Side-chain changes in a minibinder against a winged helix-turn-helix regulator

The target is a winged helix-turn-helix transcriptional regulator from Eubacteriales.

Target sequence: MSKRKIKQHVDFFSEKWKTLERLSEAYAKAAGLTPMSLNVLGILYEHTQGCTQKLICKQSQYNKQSVNMIIKSFWRQGLVELSEMKEDRRNKQVKLSEKGQKYADCVIGSLWKCENDALEKITPEQQEALIIFLDIYEECFRNEIVALTKIMNAEASTNA

Starting binder sequence: MTNDDYRADRQRRRPIFERLLAEAKRTGSEIAIAKALAHIMLAPPSLAMSLKAELRAYLRSRQ

Here is the predicted structure of the unmutated complex.
């Protein structure tokens, strides 16, 4: 597969994911949340023992100020607990409170169920076709690179 | 499946993606980028959006 074909596939899938992003934004609005606060809530829900604001920034790609504002808002609502990291006081650990856990069970848990229910409605044939495509693509590309590498090595050895 | 099951699946998927992204960053490999994209495609949408944000940030930084 040519380099141009790979770029076309990346662009196609990126556009499909933009559509899914708009659906997620609509869900956030329906839940009374901003898209950013829904995302941060989901990260917190995934990490039951808590996580750092640094991790939240990494996984969301939101800047520190935005994440801090969202965490502060959740704190004022009683949804999170904050604690200092013993080794880095600037990097506070954030954990859902008991109230926050129950809230996220409803909001994020329902979202996770919807997402997985939708994936389950994709037929086994459709899922298998995607897996076969990825398998074949990886195999063919690996074979092309291996063959090219052998040629390059043979040319280097001949010139040595 | 329970929410704990979904959480465990996400926690299994993230390190795999992070290794692919790290390989792409280190080598510029188009194969690693393609594998990372495939991993995003097979993930639940809310996880996929998080992983895609990380991949897109890398792609912007390399041009």
């Amino acid at each position: 597969m040519s380099k141009r074909k790979i770029k076309q596939h990346v662009d196609f899938f990126s556009e499909k994911w933009k559509t899914l992003e708009r659906l997620s934004e609509a869900y956030a609005k329906a839940a009374g949340l901003t898209p950013m606060s829904l995302n941060v809530l989901g990260i917190l829900y995934e990490h039951t023992q808590g996580c750092t604001q640094k991790l939240i920034c990494k996984q969301s790609q939101y800047n520190k100020q935005s994440v801090n504002m969202i965490i502060k808002s959740f704190w004022r609502q009683g949804l999170v607990e904050l604690s200092e990291m013993k080794e880095d006081r600037r990097n506070k650990q954030v954990k859902l409170s008991e109230k926050g856990q129950k809230y996220a069970d409803c909001v994020i848990g329902s979202l996770w169920k919807c997402e997985n229910d939708a994936l389950e409605k994709i037929t086994p044939e459709q899922q298998e076709a995607l897996i076969i495509f990825l398998d074949i693509y990886e195999e063919c590309f690996r074979n092309e690179i291996v063959a090219l590498t052998k040629i390059m090595n043979a040319e280097a050895s001949t010139n040595a | 499946m329970t929410n704990d099951d979904y959480r465990a699946d996400r926690q299994r998927r993230r390190p795999i993606f992070e290794r692919l992204l790290a390989e792409a960053k280190r080598t510029g490999s188009e194969i690693a980028i393609a594998k990372a994209l495939a991993h995003i495609m097979l993930a639940p949408p809310s996880l996929a959006m998080s992983l895609k944000a990380e991949l897109r940030a890398y792609l912007r930084s390399r041009q």

All structures and all effects on binding described here are predictions, not measurements.

Step 1 examines Glu54→Gln in the binder's third helix, and the prediction is that binding is unaffected. Glu54 forms a salt bridge with target Lys58, whereas the neutral glutamine only grazes Lys58, Gln59 and Gln61 of the target. This charge pair therefore seems to contribute little. The starting design remains the best so far.

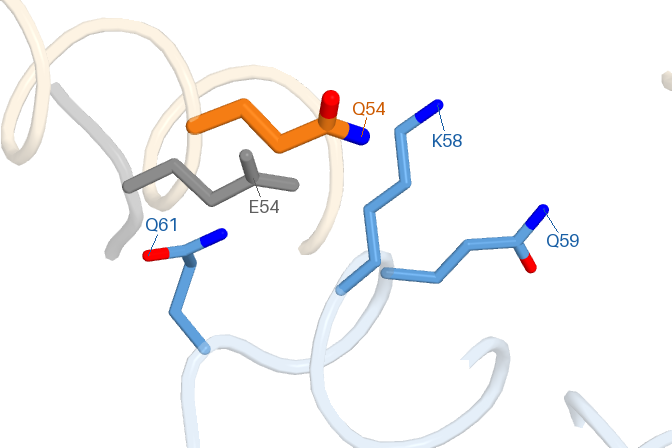
Glu54→Gln near target Lys58, Gln59 and Gln61, with the old side chain in gray, the new one in orange and target residues in blue. The close-ups each come from a single predicted structure, whose polar contacts are dashed; some don't hold up in repeat predictions, and the text doesn't count them.

In step 2, Tyr6→Ile in the first helix is predicted to bind about as well as the best design so far. Tyrosine lies against target Trp112, Lys113 and Asn116. The smaller isoleucine loses only Lys113, and binder Met1 picks up a contact with Asn116. An aliphatic side chain apparently covers this patch adequately, but the change is not kept.

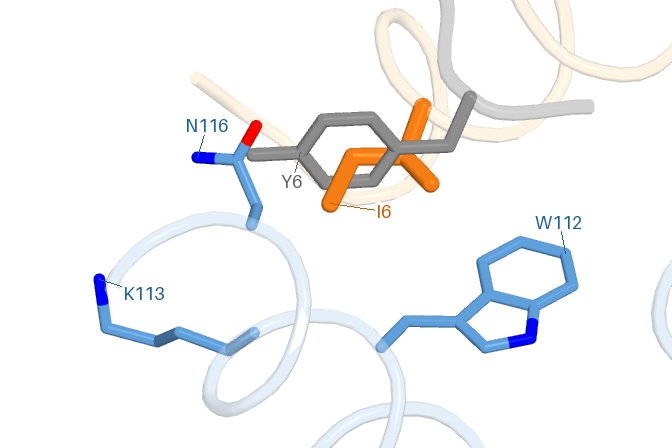
Tyr6→Ile beside target Trp112, Lys113 and Asn116.

The Ser46→Arg variant of step 3 is modelled as a weaker binder and is dropped. Ser46, near the start of the third helix, hydrogen-bonds to target Glu115 through its backbone and its hydroxyl. Arginine could in principle pair with that carboxylate, but the variant has no reliable binding pose. The site probably favors a compact hydrogen-bond donor over a long, charged one.

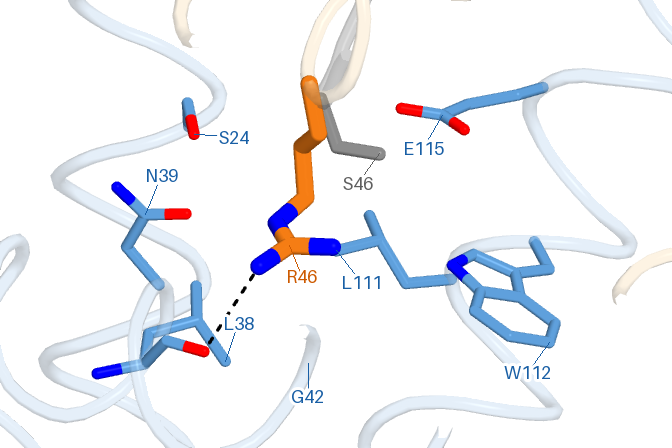
Ser46→Arg among target residues including Asn39, Leu111, Trp112 and Glu115.

With Arg10→Met + Ile40→Val in step 4, the binder is expected to rank below the best design so far. Arg10, in the first helix, forms a salt bridge with target Glu46 and rests on target Trp112, while Ile40, in the second, has no consistent target contact. The variant cannot be placed with confidence. Losing the salt bridge is a plausible cause, although the changes are not tested separately. Neither is kept.

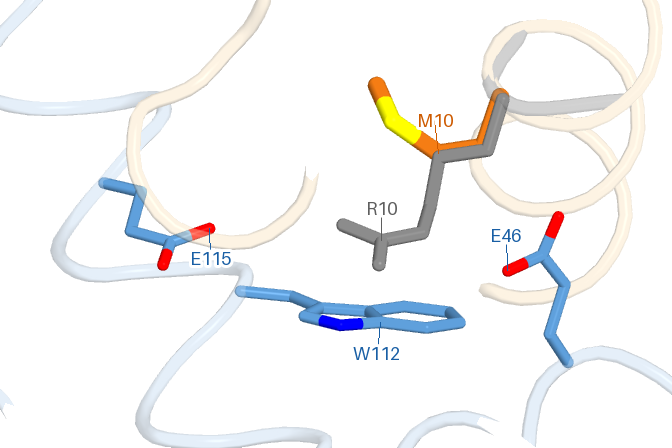
Arg10→Met, laid onto the earlier design's pose, with target Glu46, Trp112 and Glu115.

Step 5 tests Pro44→Asp, which is predicted to reduce binding. Pro44 sits in the loop before the third helix and touches target Glu115 and Leu119. No dependable pose emerges with aspartate, which may be repelled by Glu115, suit the leucine poorly or loosen a loop that proline stiffens. Proline stays.

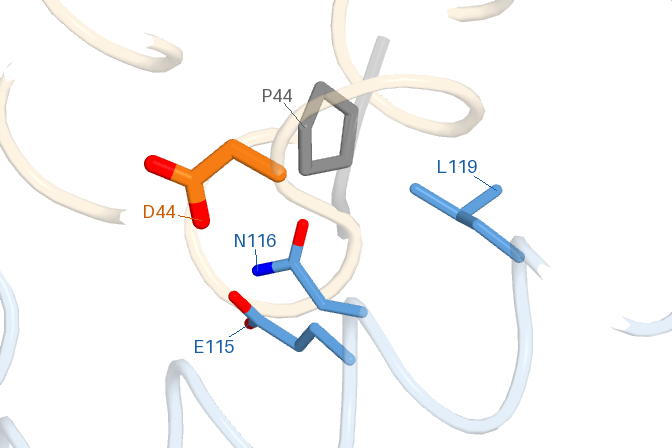
Pro44→Asp next to target Glu115, Asn116 and Leu119.

Against the best design so far, Glu18→Gln + Leu37→Val in step 6 is computed to bind about equally well. At position 18 in the first helix, a salt bridge with target Lys58 becomes a hydrogen bond, which may be an adequate replacement. Position 37, in the second helix, makes no lasting target contact with either side chain. Binder Ile31 newly touches target Arg142. The pair is not carried forward.

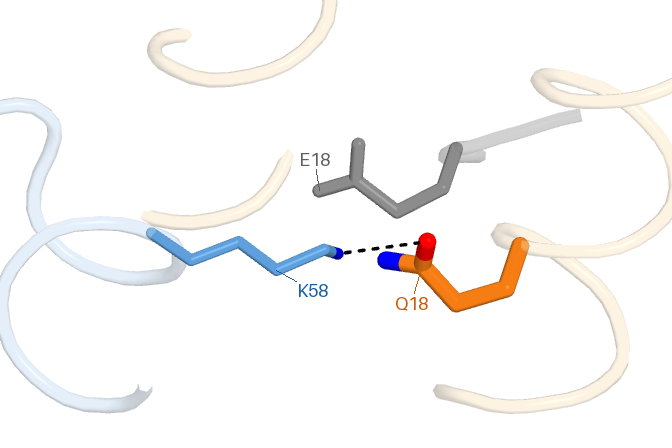
Glu18→Gln with target Lys58.

In step 7, the Arg7→His + Lys52→Leu variant is a weaker predicted binder and is set aside. Arg7, in the first helix, hydrogen-bonds to the target backbone at Tyr45 and Glu46 and lies against target Glu46, Thr48 and Trp112. Lys52, in the third, leans on target Trp17 and pairs with target Glu21. The variant's pose is uncertain. Histidine may lack arginine's reach and leucine cannot form a salt bridge, so either change could be responsible.

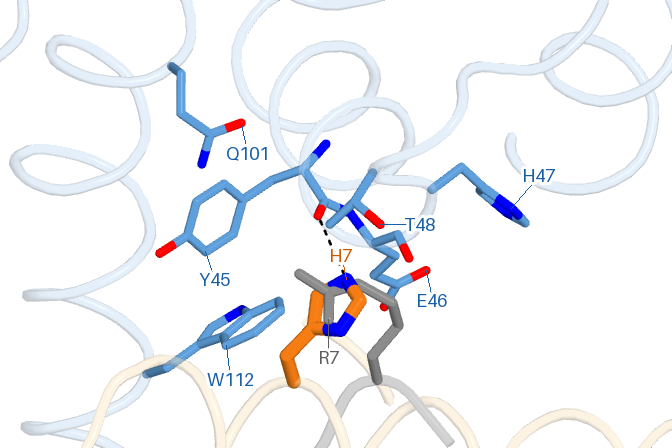
Arg7→His among target residues including Tyr45, Glu46, Thr48 and Trp112.

With Asn3→Gln in step 8, predicted binding ranks alongside that of the best design so far. Both amides sit early in the first helix against target Tyr45 and Gly109, but the longer glutamine gives up the hydrogen bond to Tyr45. Binder Ile31 again reaches target Arg142. The hydrogen bond appears dispensable, though Asn3 is retained.

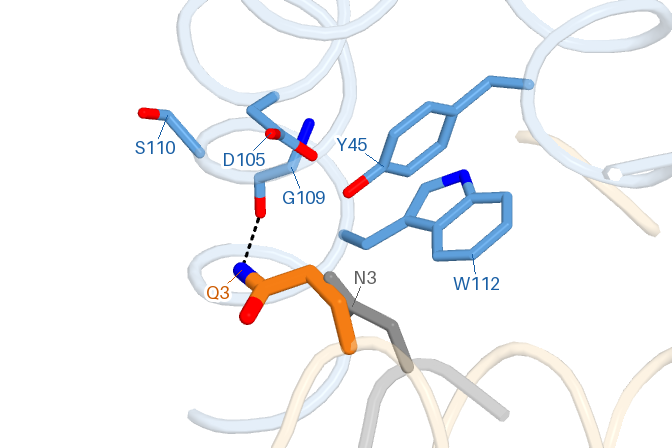
Asn3→Gln among target residues including Tyr45, Asp105 and Gly109.

Step 9 looks at Leu37→Thr, and predicted binding is essentially unchanged. Neither leucine nor the smaller, polar threonine holds a contact with the target. Together with the earlier valine, this suggests a tolerant position in the second helix. Leucine stays.

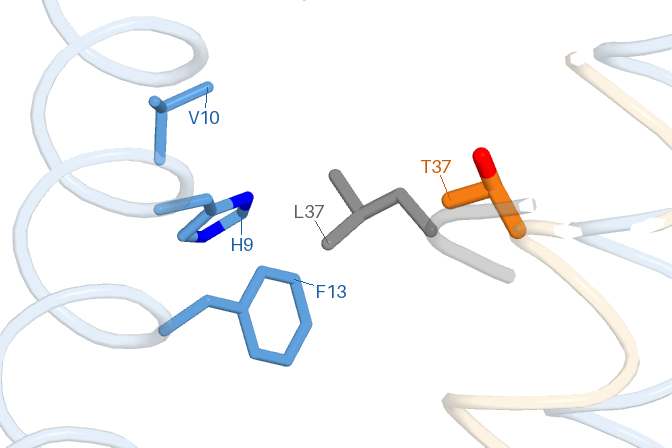
Leu37→Thr with target His9, Val10 and Phe13.

Relative to the best design so far, Ser50→Asn in step 10 is predicted to bind better, and it is carried forward. Serine at this third-helix position hydrogen-bonds to the backbone of target Gln59. Asparagine instead bonds to target Asn39 while resting against Gln59, so its longer amide plausibly links these residues. Elsewhere, binder Met49 shifts from target Ser24 to Asn39. Binder Ile31 also meets target Arg142, a contact that came without improvement in earlier steps.

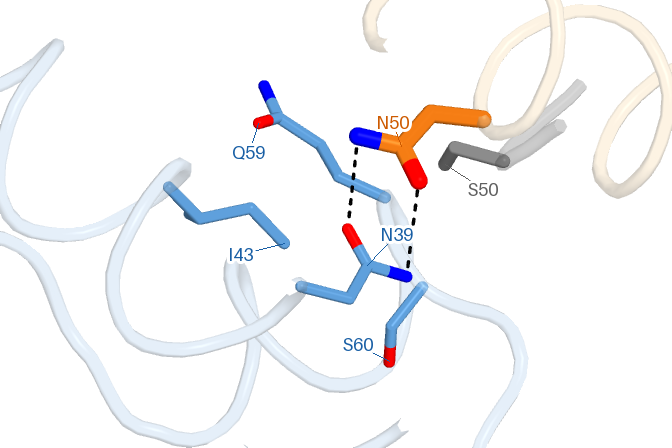
Ser50→Asn with target Asn39, Ile43, Gln59 and Ser60.

The Pro45→Phe variant of step 11 is modelled as a far stronger binder than the best design so far and replaces it. Proline, at the start of the third helix, touches target Glu115. Phenylalanine instead lies against target Trp17, Leu20 and Glu21, and burying its ring on this largely nonpolar patch probably explains the gain. The improvement comes despite the loss of binder Lys52's salt bridge to target Glu21, binder Arg7's hydrogen bond to the target Glu46 backbone and binder Met49's contact with target Asn39.

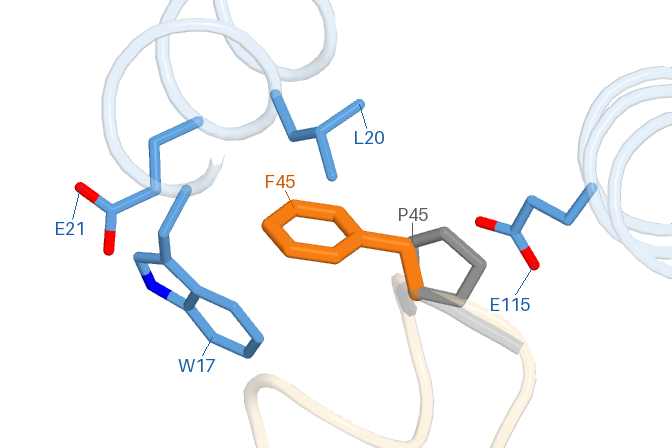
Pro45→Phe with target Trp17, Leu20, Glu21 and Glu115.

With Ala34→Gly + Asn50→Gln in step 12, the binder is expected to rank above the best design so far, and both changes are kept. Glutamine preserves the hydrogen bond to target Asn39 and the contact with target Gln59, and its extra length brings it against target Ile43. Position 34, in the second helix, has no persistent target contact before or after. The added packing may help, but the gain cannot be assigned to either change alone.

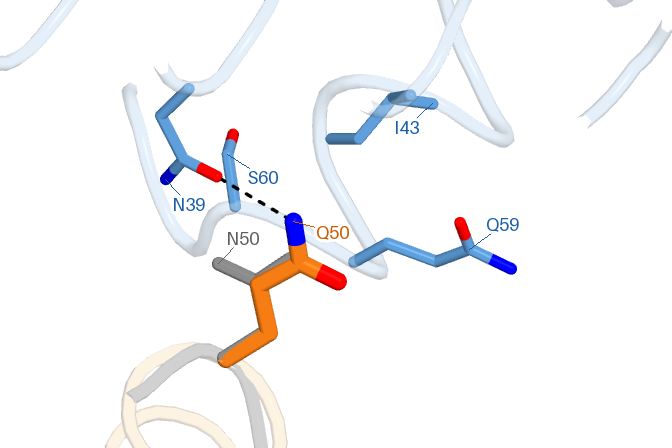
Asn50→Gln with target Asn39, Ile43, Gln59 and Ser60.

Step 13 examines Tyr6→Phe + Arg7→Ala, and the prediction is a large reduction in binding. Phenylalanine removes only the hydroxyl of a ring that lies on target Trp112, Lys113 and Asn116. Alanine removes most of a side chain that bonds to the target Tyr45 backbone and covers target Thr48 and Trp112. No trustworthy pose results. Losing Arg7 is the likelier cause, consistent with step 7, but neither step isolates it. Both changes are discarded.

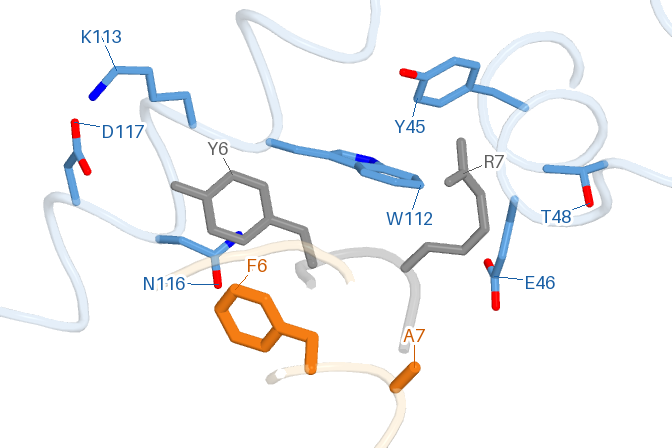
Tyr6→Phe + Arg7→Ala, laid onto the earlier design's pose, with target residues including Tyr45, Glu46, Trp112 and Asn116.

Compared with the best design so far, Arg56→Asp in step 14 is computed to bind better and is adopted. Neither side chain at this third-helix position engages the target steadily. Elsewhere, binder Met41 gains a contact with target Trp17, and binder Leu42 loses one with target Leu130. The contacts do not clearly explain the result, and the charge reversal may act indirectly.

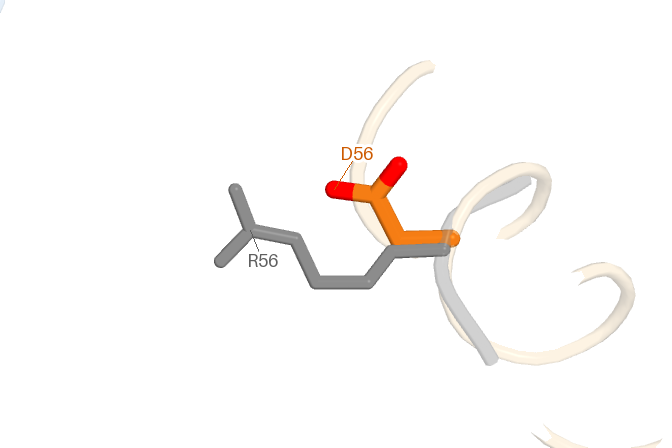
Arg56→Asp, with no target residue close enough to be drawn.

In step 15, the Arg10→Tyr variant is predicted to be a weaker binder and is not kept. Tyrosine still rests on target Trp112 and adds a hydrogen bond to target Asn116, but it loses the packing and salt bridge with target Glu46. Binder Met41 also leaves target Phe13 and Trp17, and binder Pro44 leaves target Glu115. Like the methionine variant of step 4, this suggests that the position benefits from a positive charge facing Glu46.

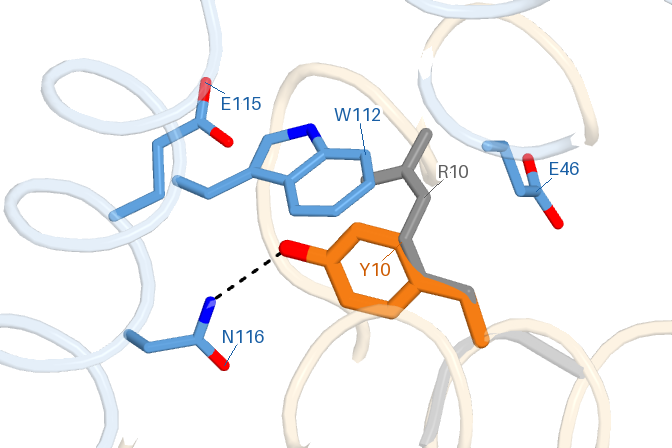
Arg10→Tyr with target Glu46, Trp112, Glu115 and Asn116.

With Ala53→Gly in step 16, modelled binding ranks about level with the best design so far. Alanine's methyl group, on the third helix, sits against target Gln61, which glycine hardly reaches. Binder Glu54 takes up contact with Gln61 as binder Ala57 loses it, and binder Met41 leaves target Phe13. The methyl contact seems minor or replaceable, and alanine stays.

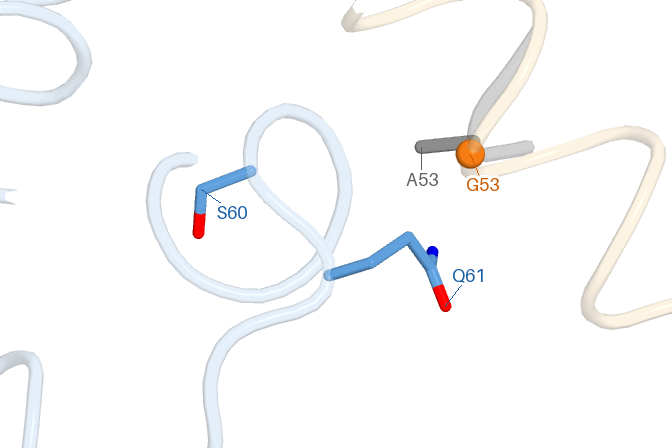
Ala53→Gly beside target Ser60 and Gln61.

The best design overall is that of step 14, which is predicted to bind far better than the start and has a confidently modelled interface. It carries Ala34→Gly + Pro45→Phe + Ser50→Gln + Arg56→Asp.

Final binder sequence: MTNDDYRADRQRRRPIFERLLAEAKRTGSEIAIGKALAHIMLAPFSLAMQLKAELDAYLRSRQ

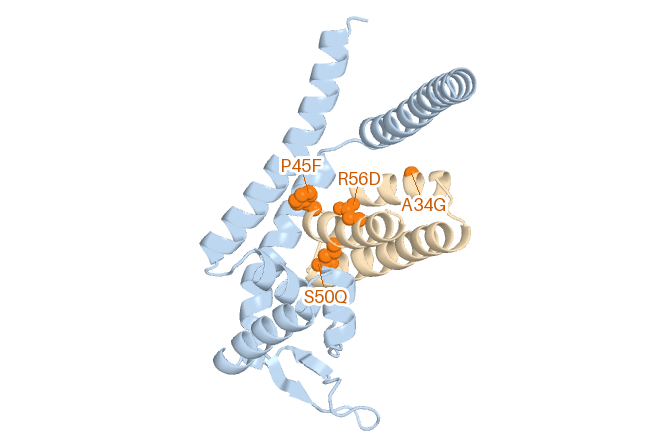
The final complex, with the target in pale blue, the binder in pale orange and side chains that differ from the start as orange spheres.

The predictions favor a binder that covers the target's nonpolar patch around Trp17 and Leu20. An aromatic ring at binder position 45 gives the largest computed gain, and binder Ile40, Met41, Ala48 and Lys52 join it around Trp17. At binder position 50, they favor an amide long enough to hydrogen-bond to target Asn39 while lying against target Gln59. Aspartate is preferred to arginine at binder position 56, for unclear reasons, and Gly34 is supported only in combination with Gln50.

Beside target Glu115, the preferred binder residues are proline at 44 and a small hydrogen-bonding serine at 46. On the first helix, the predictions favor arginines at 7 and 10, which address target Tyr45, Glu46 and Trp112, although the evidence for Arg7 comes only from paired changes. Binder positions 3, 6, 18, 37, 53 and 54 tolerate the replacements tried, including neutralizing either partner of target Lys58. The changes to avoid, on these predictions, are an acid at 44, a bulky charged residue at 46 and the removal of either Arg7 or Arg10.